# Tuning a nanobody against a ChsH2 OB-fold protein

The starting design was a 125-residue nanobody (VHH) aimed at a ChsH2 C-terminal OB-fold domain-containing protein from Bryobacterales.

Target sequence: MRSGVVYTETVVHLAPPAFAADAPYQVAIVTLEDGSRLTARIGGERVVIGDRVIETEPAADPPQFHKTL

Starting nanobody: QVQLVESGGGSVQAGGSLRLSCAASGYISSVVRFGWFRQAPGKEREGVAALSVFGGKTYYADSVKGRFTVSLDNAKNTVYLQMNSLKPEDTALYYCAAAVLFSSEVLRPERYSYWGQGTQVTVSA

Predicted complex (target, then binder):
């Protein structure tokens, strides 16, 4: 279960077919605790740069994260 | 870690209306989609309606389109199912469900992580 901080984010309106039913949604680059970065879909509550996020379980491909308190 | 409690079920004559409520609590910031499902005796649970939290997009089974409306009150964290023009075939135990992962299969029960205990809807001829 990975956690990190939102580095950048945007809203996806035109999603690939596998995710079209859930569009629109946010995608973010997340800086992980080890300093590495990944691209993740953001579920649930909207996030902004600097928000803390945690990986949603079970693990998905591409990764999915959501806002923490 | 998401709790869902349905209410509003009951008995009504064909042609009538009911509004179901689903109060959501707990770690709801992780929820991407709410769904309504129903199960009649001897049948498999089937998807009725779904609502995407971020964009508010709604989805309906063909059998209920034009008659049922799903909505979300974000301030109350409550999902509603307005059911109009009810038919005897709508008789079932109705469940609210919450999904935390995105999926293209929004009316499939396997895509939902949290479930309420259900509220009975009975429609008499």

All structures here were modelled, so every effect on binding is a prediction, not a measurement. Numbering runs sequentially along each chain rather than following an antibody scheme.

In CDR1, Tyr27 and Ser30 rested on target His66, while Arg33 formed a salt bridge with target Asp22. In CDR2, Phe54 lay against target Val11, Pro24, Tyr25, Gln26 and Arg46. CDR3 reached target Thr56 and Pro58, and set its Phe102 among target Asp22, Tyr25, Arg41, Ile42, Gly43 and Gln64.

Each variant was built on, and compared with, the best design so far, called the incumbent. Swaps always refer to the nanobody.

## 1. p.Arg33Lys

The predicted effect of p.Arg33Lys on binding was unfavorable. This CDR1 arginine had paired with target Asp22, and with lysine the nanobody could not be placed reliably. Lysine keeps the charge, so arginine's longer reach and forked hydrogen-bonding tip may have mattered. The starting design stayed.

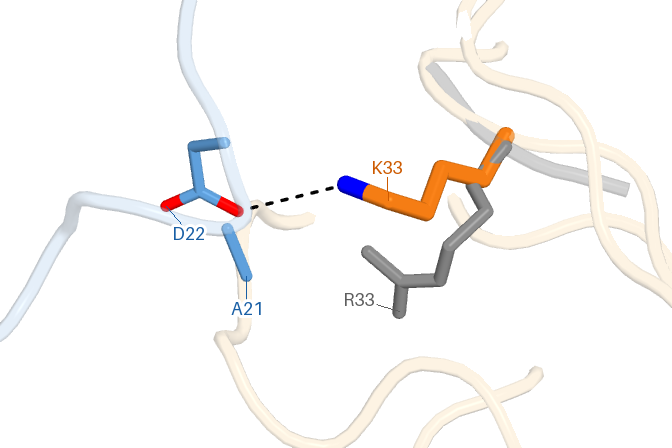
Position 33 near target Ala21 and Asp22, with the old arginine in gray, the new lysine in orange and the target in blue. Only one of the repeated predictions is pictured each time, with dashes for its possible hydrogen bonds; the text follows the consensus of the predictions, so the two can differ.

## 2. p.Tyr27Asn/p.Val32Gln/p.Ser52Ile/p.Phe102Lys

This combination seemed to hurt predicted binding. Tyr27 had engaged target His66, Val32 had rested on target Gly43, and Ser52 had grazed target Asp22. Replacing Phe102 with lysine plausibly put a positive charge near target Arg41. No trustworthy pose emerged, however, and no single swap could be blamed. The set was dropped.

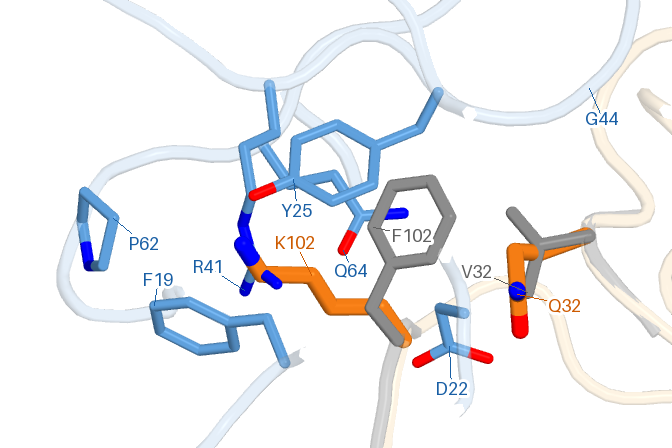
The p.Phe102Lys and p.Val32Gln swaps laid onto the earlier design's pose, near target Phe19, Asp22, Tyr25, Arg41 and Gly44.

## 3. p.Phe54Gln/p.Lys57Arg

The short version for p.Phe54Gln/p.Lys57Arg: better predicted binding. In CDR2, Phe54 had offered only packing. Gln54 still leaned on target Tyr25 and Arg46, but also hydrogen-bonded to Arg46 and to the target backbone at Gln26, Ile42 and Gly44.

Lys57 had hardly reached the target, whereas Arg57 bonded to its backbone at Ala20 and Ala23. Both new side chains appeared to satisfy exposed backbone groups, though their contributions were not separated here. The pair was carried forward.

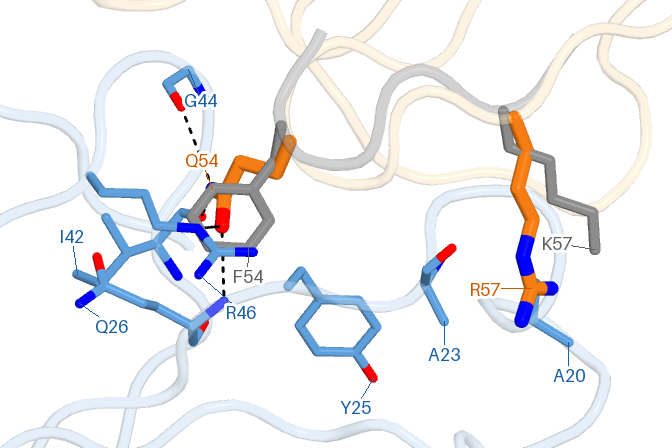
The p.Phe54Gln and p.Lys57Arg swaps with target Ala20, Ala23, Tyr25, Gln26, Ile42, Gly44 and Arg46.

## 4. p.Val106Ala

For p.Val106Ala, the modelled effect on binding was favorable. Both side chains only brushed target Ala21. Nearby Ser103 gained a backbone hydrogen bond to that alanine, while Val31, Ser52 and Gln54 each lost a bond. A smaller residue may have let CDR3 settle closer, but the contacts did not clearly explain the gain. Ala106 joined the incumbent.

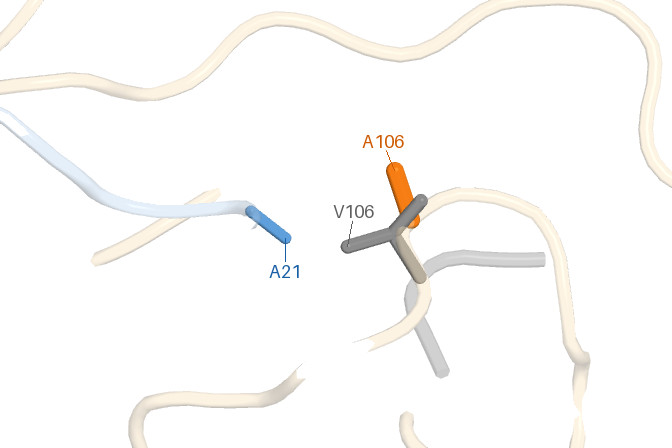
The p.Val106Ala swap beside target Ala21.

## 5. p.Ser52Arg/p.Gln54Phe

The p.Ser52Arg/p.Gln54Phe change seemed to hurt predicted binding badly, leaving no dependable pose. Ser52 had skimmed target residues 21–23, where arginine might have been too bulky. Phenylalanine at 54 also removed the amide that bonded to the target backbone. Either could have been responsible, and neither was kept.

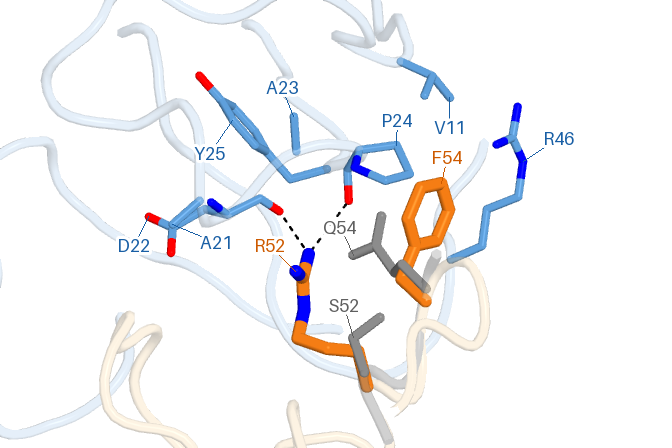
The p.Gln54Phe and p.Ser52Arg swaps with target Val11, Ala21 through Tyr25, and Arg46.

## 6. p.Val31Leu

The short version for p.Val31Leu: likely better binding in the model. Val31 had made only glancing contact with target Gly44, while Leu31 formed a backbone-to-backbone hydrogen bond with it. Tyr27 also regained its hold on target His66, although Ser29 lost a bond to target Lys67. Leucine probably helped by adjusting how CDR1 sat, and it was retained.

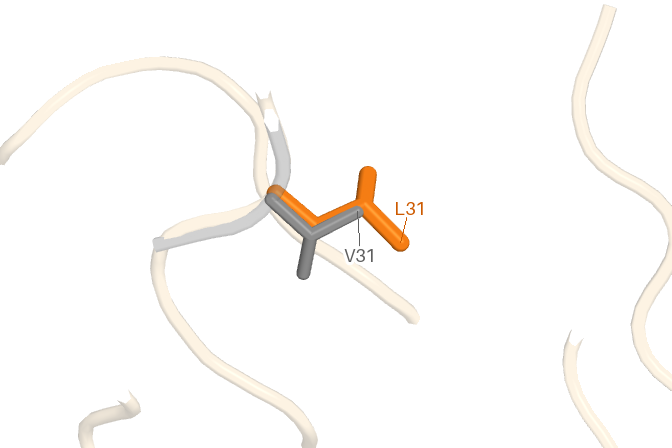
The p.Val31Leu swap, with no target residue close enough to be drawn.

## 7. p.Ser29Glu/p.Val53Thr/p.Gly55Ile/p.Phe102Leu

The computed effect of this set on binding was strongly unfavorable. Ser29, Val53 and Gly55 had been marginal contacts, whereas Phe102 had packed broadly, including against target Phe19 and Tyr25. Losing its ring, crowding position 55 or bringing glutamate near target Glu45 could each have hurt. With no credible pose, the cause stayed open, and the incumbent stood.

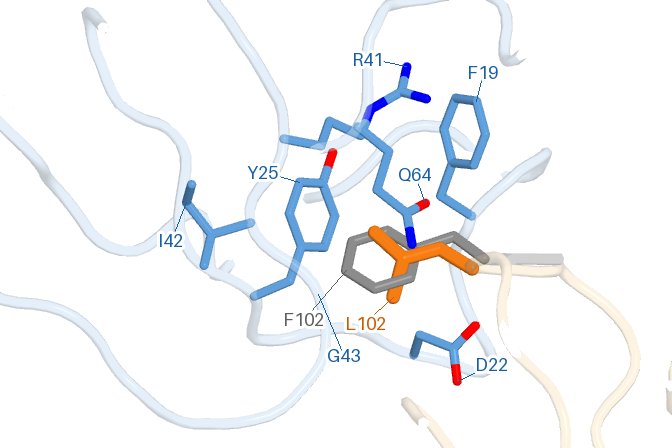
The p.Phe102Leu swap with target Phe19, Asp22, Tyr25, Arg41 through Gly43, and Gln64.

## 8. p.Ser29Tyr/p.Leu101Val

The p.Ser29Tyr/p.Leu101Val change seemed to help predicted binding. Ser29 had touched the target only lightly, but the larger Tyr29 reached its C-terminal Leu69. In CDR3, Val101 preserved leucine's packing on target Pro58, while Phe102 gave up contact with target Gly43 and a bond to target Gln64. Tyrosine's added surface was a plausible but untested explanation. Both swaps were adopted.

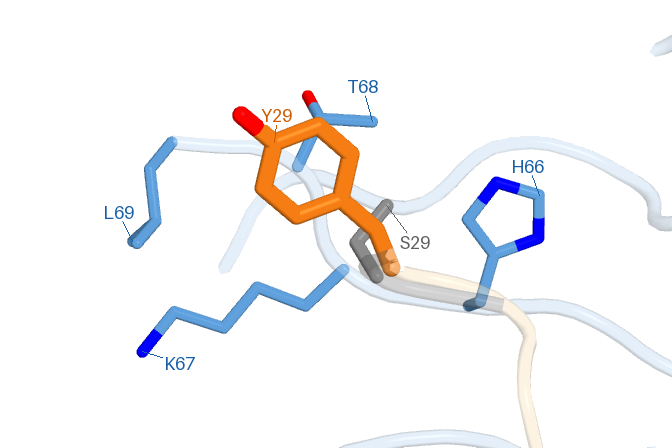
The p.Ser29Tyr swap with target His66, Lys67, Thr68 and Leu69.

## 9. p.Gly55Ser/p.Phe102Leu

The short version for p.Gly55Ser/p.Phe102Leu: much worse predicted binding. Ser55 packed on target Pro24, which glycine had only grazed. Leu102 stayed against target Asp22, Tyr25 and Arg41 but lost Phe19, and traded packing on Gln64 for a hydrogen bond. Leu31 and Ser103 also lost backbone bonds, suggesting a disturbance across several loops. The pair was discarded.

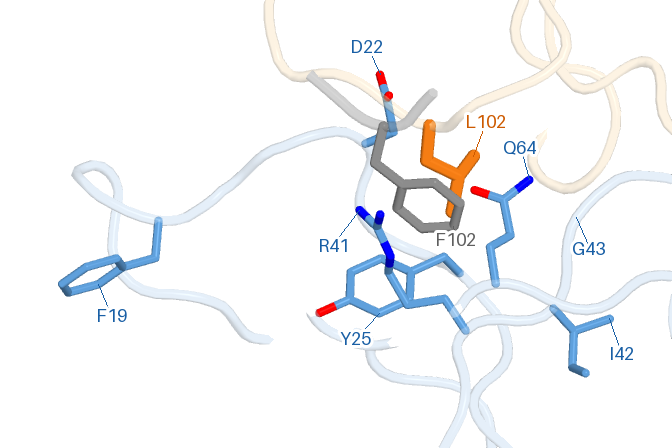
The p.Phe102Leu swap among target Phe19, Asp22, Tyr25, Arg41 through Gly43, and Gln64.

## 10. p.Gln54Tyr/p.Ser103Phe

For p.Gln54Tyr/p.Ser103Phe, the expected effect on binding was sharply unfavorable. Gln54 had bonded to the target backbone, and Ser103 had held its own backbone against the short target helix at residues 20–22. Rings may have been too large for either close approach, but the model found no convincing pose to check. The incumbent remained.

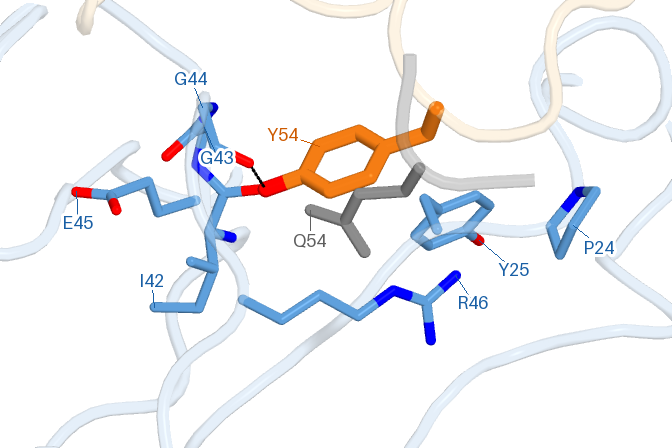
The p.Gln54Tyr swap with target Pro24, Tyr25 and Ile42 through Arg46.

## 11. p.Gln54Phe

On its own, p.Gln54Phe seemed to hurt modelled binding severely. The ring returned to its original packing on target Val11, Pro24, Tyr25, Gln26 and Arg46, but glutamine's hydrogen bonds vanished. This isolated position 54 and suggested that polar partners for the target backbone were worth more than broader packing. Gln54 stayed.

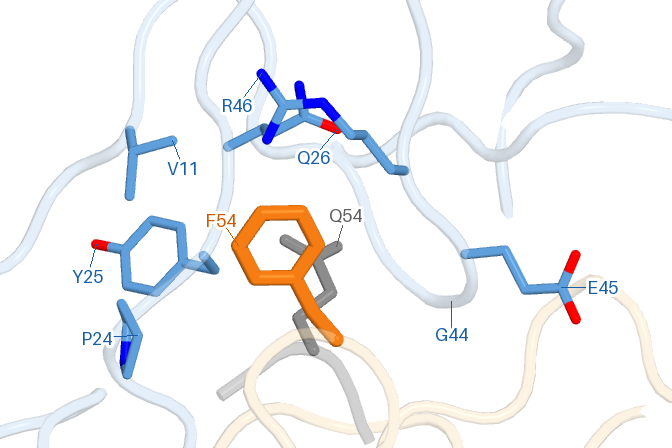
The p.Gln54Phe swap with target Val11, Pro24 through Gln26, and Gly44 through Arg46.

## 12. p.Ser52Asn

The short version for p.Ser52Asn: likely much worse binding, as computed. Asparagine reached the backbone of target Ala21, which serine had only skimmed. However, Gln54 lost its packing on target Tyr25, Phe102 lost target Phe19, and Ser103 lost its bond to target Ala20. In this background, the new bond apparently came at the expense of other contacts. The swap was set aside.

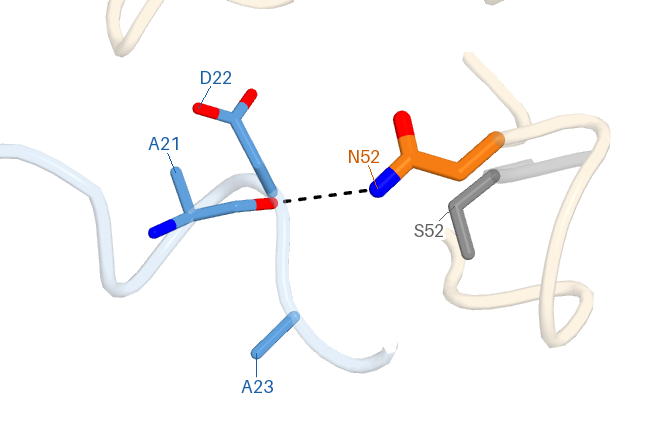
The p.Ser52Asn swap beside target Ala21, Asp22 and Ala23.

## 13. p.Ser104Ala

The predicted effect of p.Ser104Ala on binding was essentially null. Like serine, alanine at this CDR3 position packed on target Ala18 and bonded to it backbone to backbone, so the hydroxyl appeared dispensable. The incumbent was unchanged.

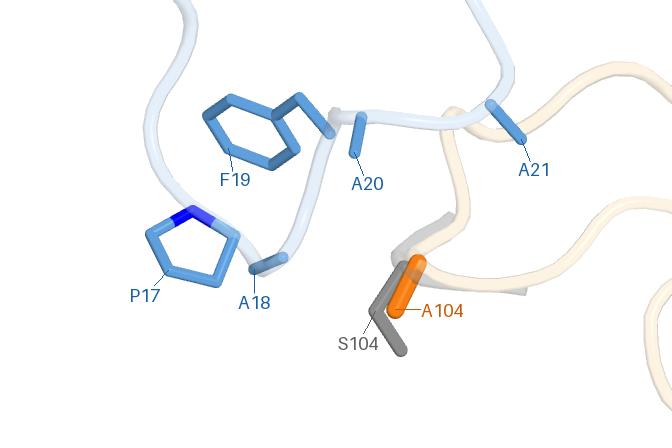
The p.Ser104Ala swap alongside target Pro17 through Ala21.

## 14. p.Leu31Glu

The p.Leu31Glu change seemed to hurt predicted binding heavily, and the pose became uncertain. Leucine's bond to target Gly44 had used the backbone, which glutamate could also supply. The acid may instead have been repelled by target Glu45, or unsettled a loop that had accommodated valine and leucine. Leu31 was kept.

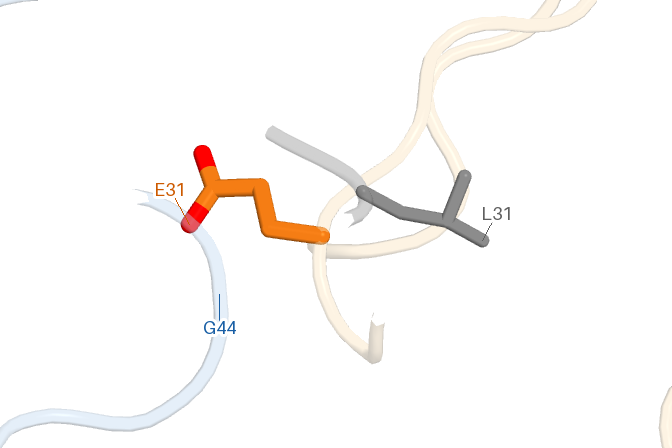
The p.Leu31Glu swap next to target Gly44.

## 15. p.Phe102Leu

The short version for p.Phe102Leu alone: far worse predicted binding. Leucine touched the same target residues as phenylalanine and even added a backbone bond to target Gln64, though Ser103 lost its bond to target Ala20. Those contacts hardly explained so large a drop. A flat ring probably fitted better among target Phe19, Tyr25 and Arg41, so far as could be inferred. Phe102 remained.

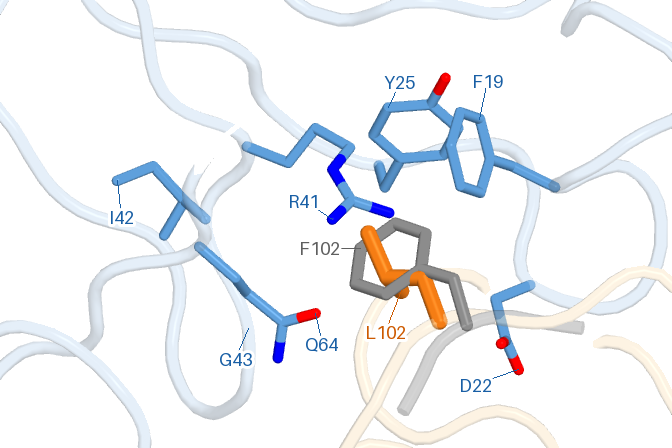
The p.Phe102Leu swap surrounded by target Phe19, Asp22, Tyr25, Arg41 through Gly43, and Gln64.

## 16. p.Arg33Val

For p.Arg33Val, the modelled effect on binding was very unfavorable, with no reliable placement on the target. Short, neutral valine could not replace the salt bridge to target Asp22. Since lysine had also fared worse, the site seemed to need arginine's geometry as well as its charge. Arg33 stayed.

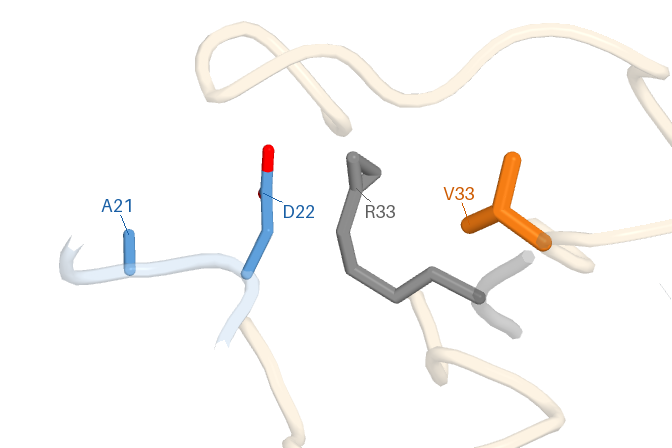
The p.Arg33Val swap near target Ala21 and Asp22.

## 17. p.Val32Ile/p.Ser52Asn/p.Tyr59Gln/p.Ser104Ala

This combination seemed to help predicted binding. Ile32 kept valine's contact with target Gly43, and Ala104 kept serine's with target Ala18. Asn52 again bonded to the backbone of target Ala21, while Gln59 retained tyrosine's bond there without its packing. Elsewhere, Tyr29 gained packing on target Thr68, and Val53 on target Gly44.

Alone, Asn52 had been predicted to be very harmful and Ala104 neutral. This time Gln54, Phe102 and Ser103 held their packing and helix contacts. Perhaps removing the ring at 59 made room for asparagine, but no variant isolated that. The whole set became the incumbent.

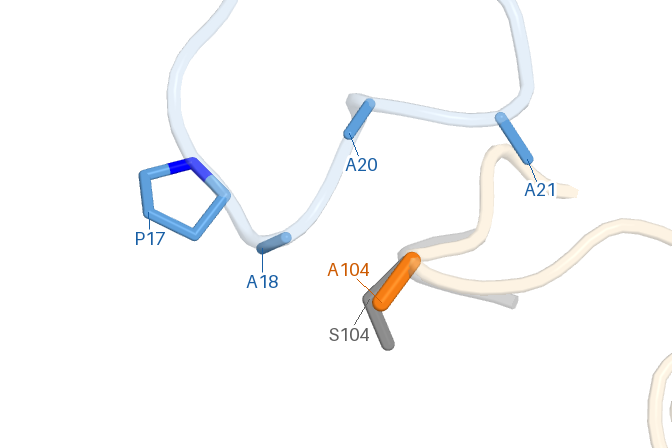
The p.Ser104Ala swap with target Pro17, Ala18, Ala20 and Ala21.

## 18. p.Tyr27Ile

The short version for p.Tyr27Ile: much worse expected binding. Tyrosine had both packed on and hydrogen-bonded to target His66, whereas isoleucine made no lasting target contact. Tyr29 also lost target Thr68, and Val101 lost target Pro58. The ring and its hydroxyl apparently steadied this edge of the interface, and Tyr27 was retained.

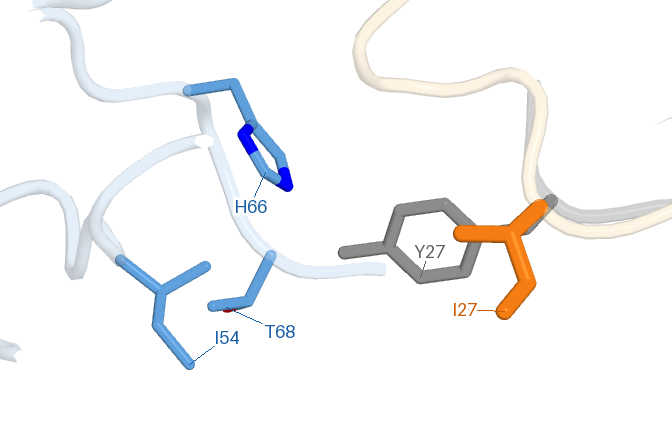
The p.Tyr27Ile swap with target Ile54, His66 and Thr68.

## What the target wants from a binder

The best design was variant 17, which had a confidently modelled interface and was predicted to bind far better than the start. It carried p.Ser29Tyr/p.Val31Leu/p.Val32Ile/p.Ser52Asn/p.Phe54Gln/p.Lys57Arg/p.Tyr59Gln/p.Leu101Val/p.Ser104Ala/p.Val106Ala.

Final nanobody: QVQLVESGGGSVQAGGSLRLSCAASGYIYSLIRFGWFRQAPGKEREGVAALNVQGGRTQYADSVKGRFTVSLDNAKNTVYLQMNSLKPEDTALYYCAAAVVFSAEALRPERYSYWGQGTQVTVSA

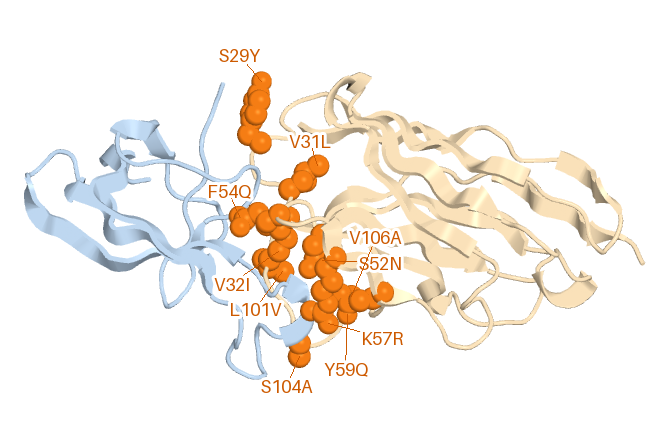
The final complex, with the target in pale blue, the nanobody in pale orange and side chains that differ from the start as orange spheres.

The predictions favored arginine at nanobody position 33 for target Asp22, phenylalanine at 102 among target Phe19, Tyr25 and Arg41, and tyrosine at 27 against target His66. They also favored glutamine at 54, whose amide met the target backbone at Gln26, Ile42 and Gly44.

Much of the remaining interface was target backbone from Ala18 to Ala23. It was served by polar side chains at nanobody positions 52, 57 and 59, and by the backbone of small residues at 103 and 104. Leucine at 31 and alanine at 106 each helped in the models, while Tyr29 and Arg57 were supported only in combination.

The predictions argued against a ring at 54, an acid at 31, lysine or valine at 33, and aliphatic replacements for the rings at 27 and 102. They favored asparagine at 52 only alongside its accompanying swaps, so a new hydrogen bond was best judged by what happened to the contacts around it.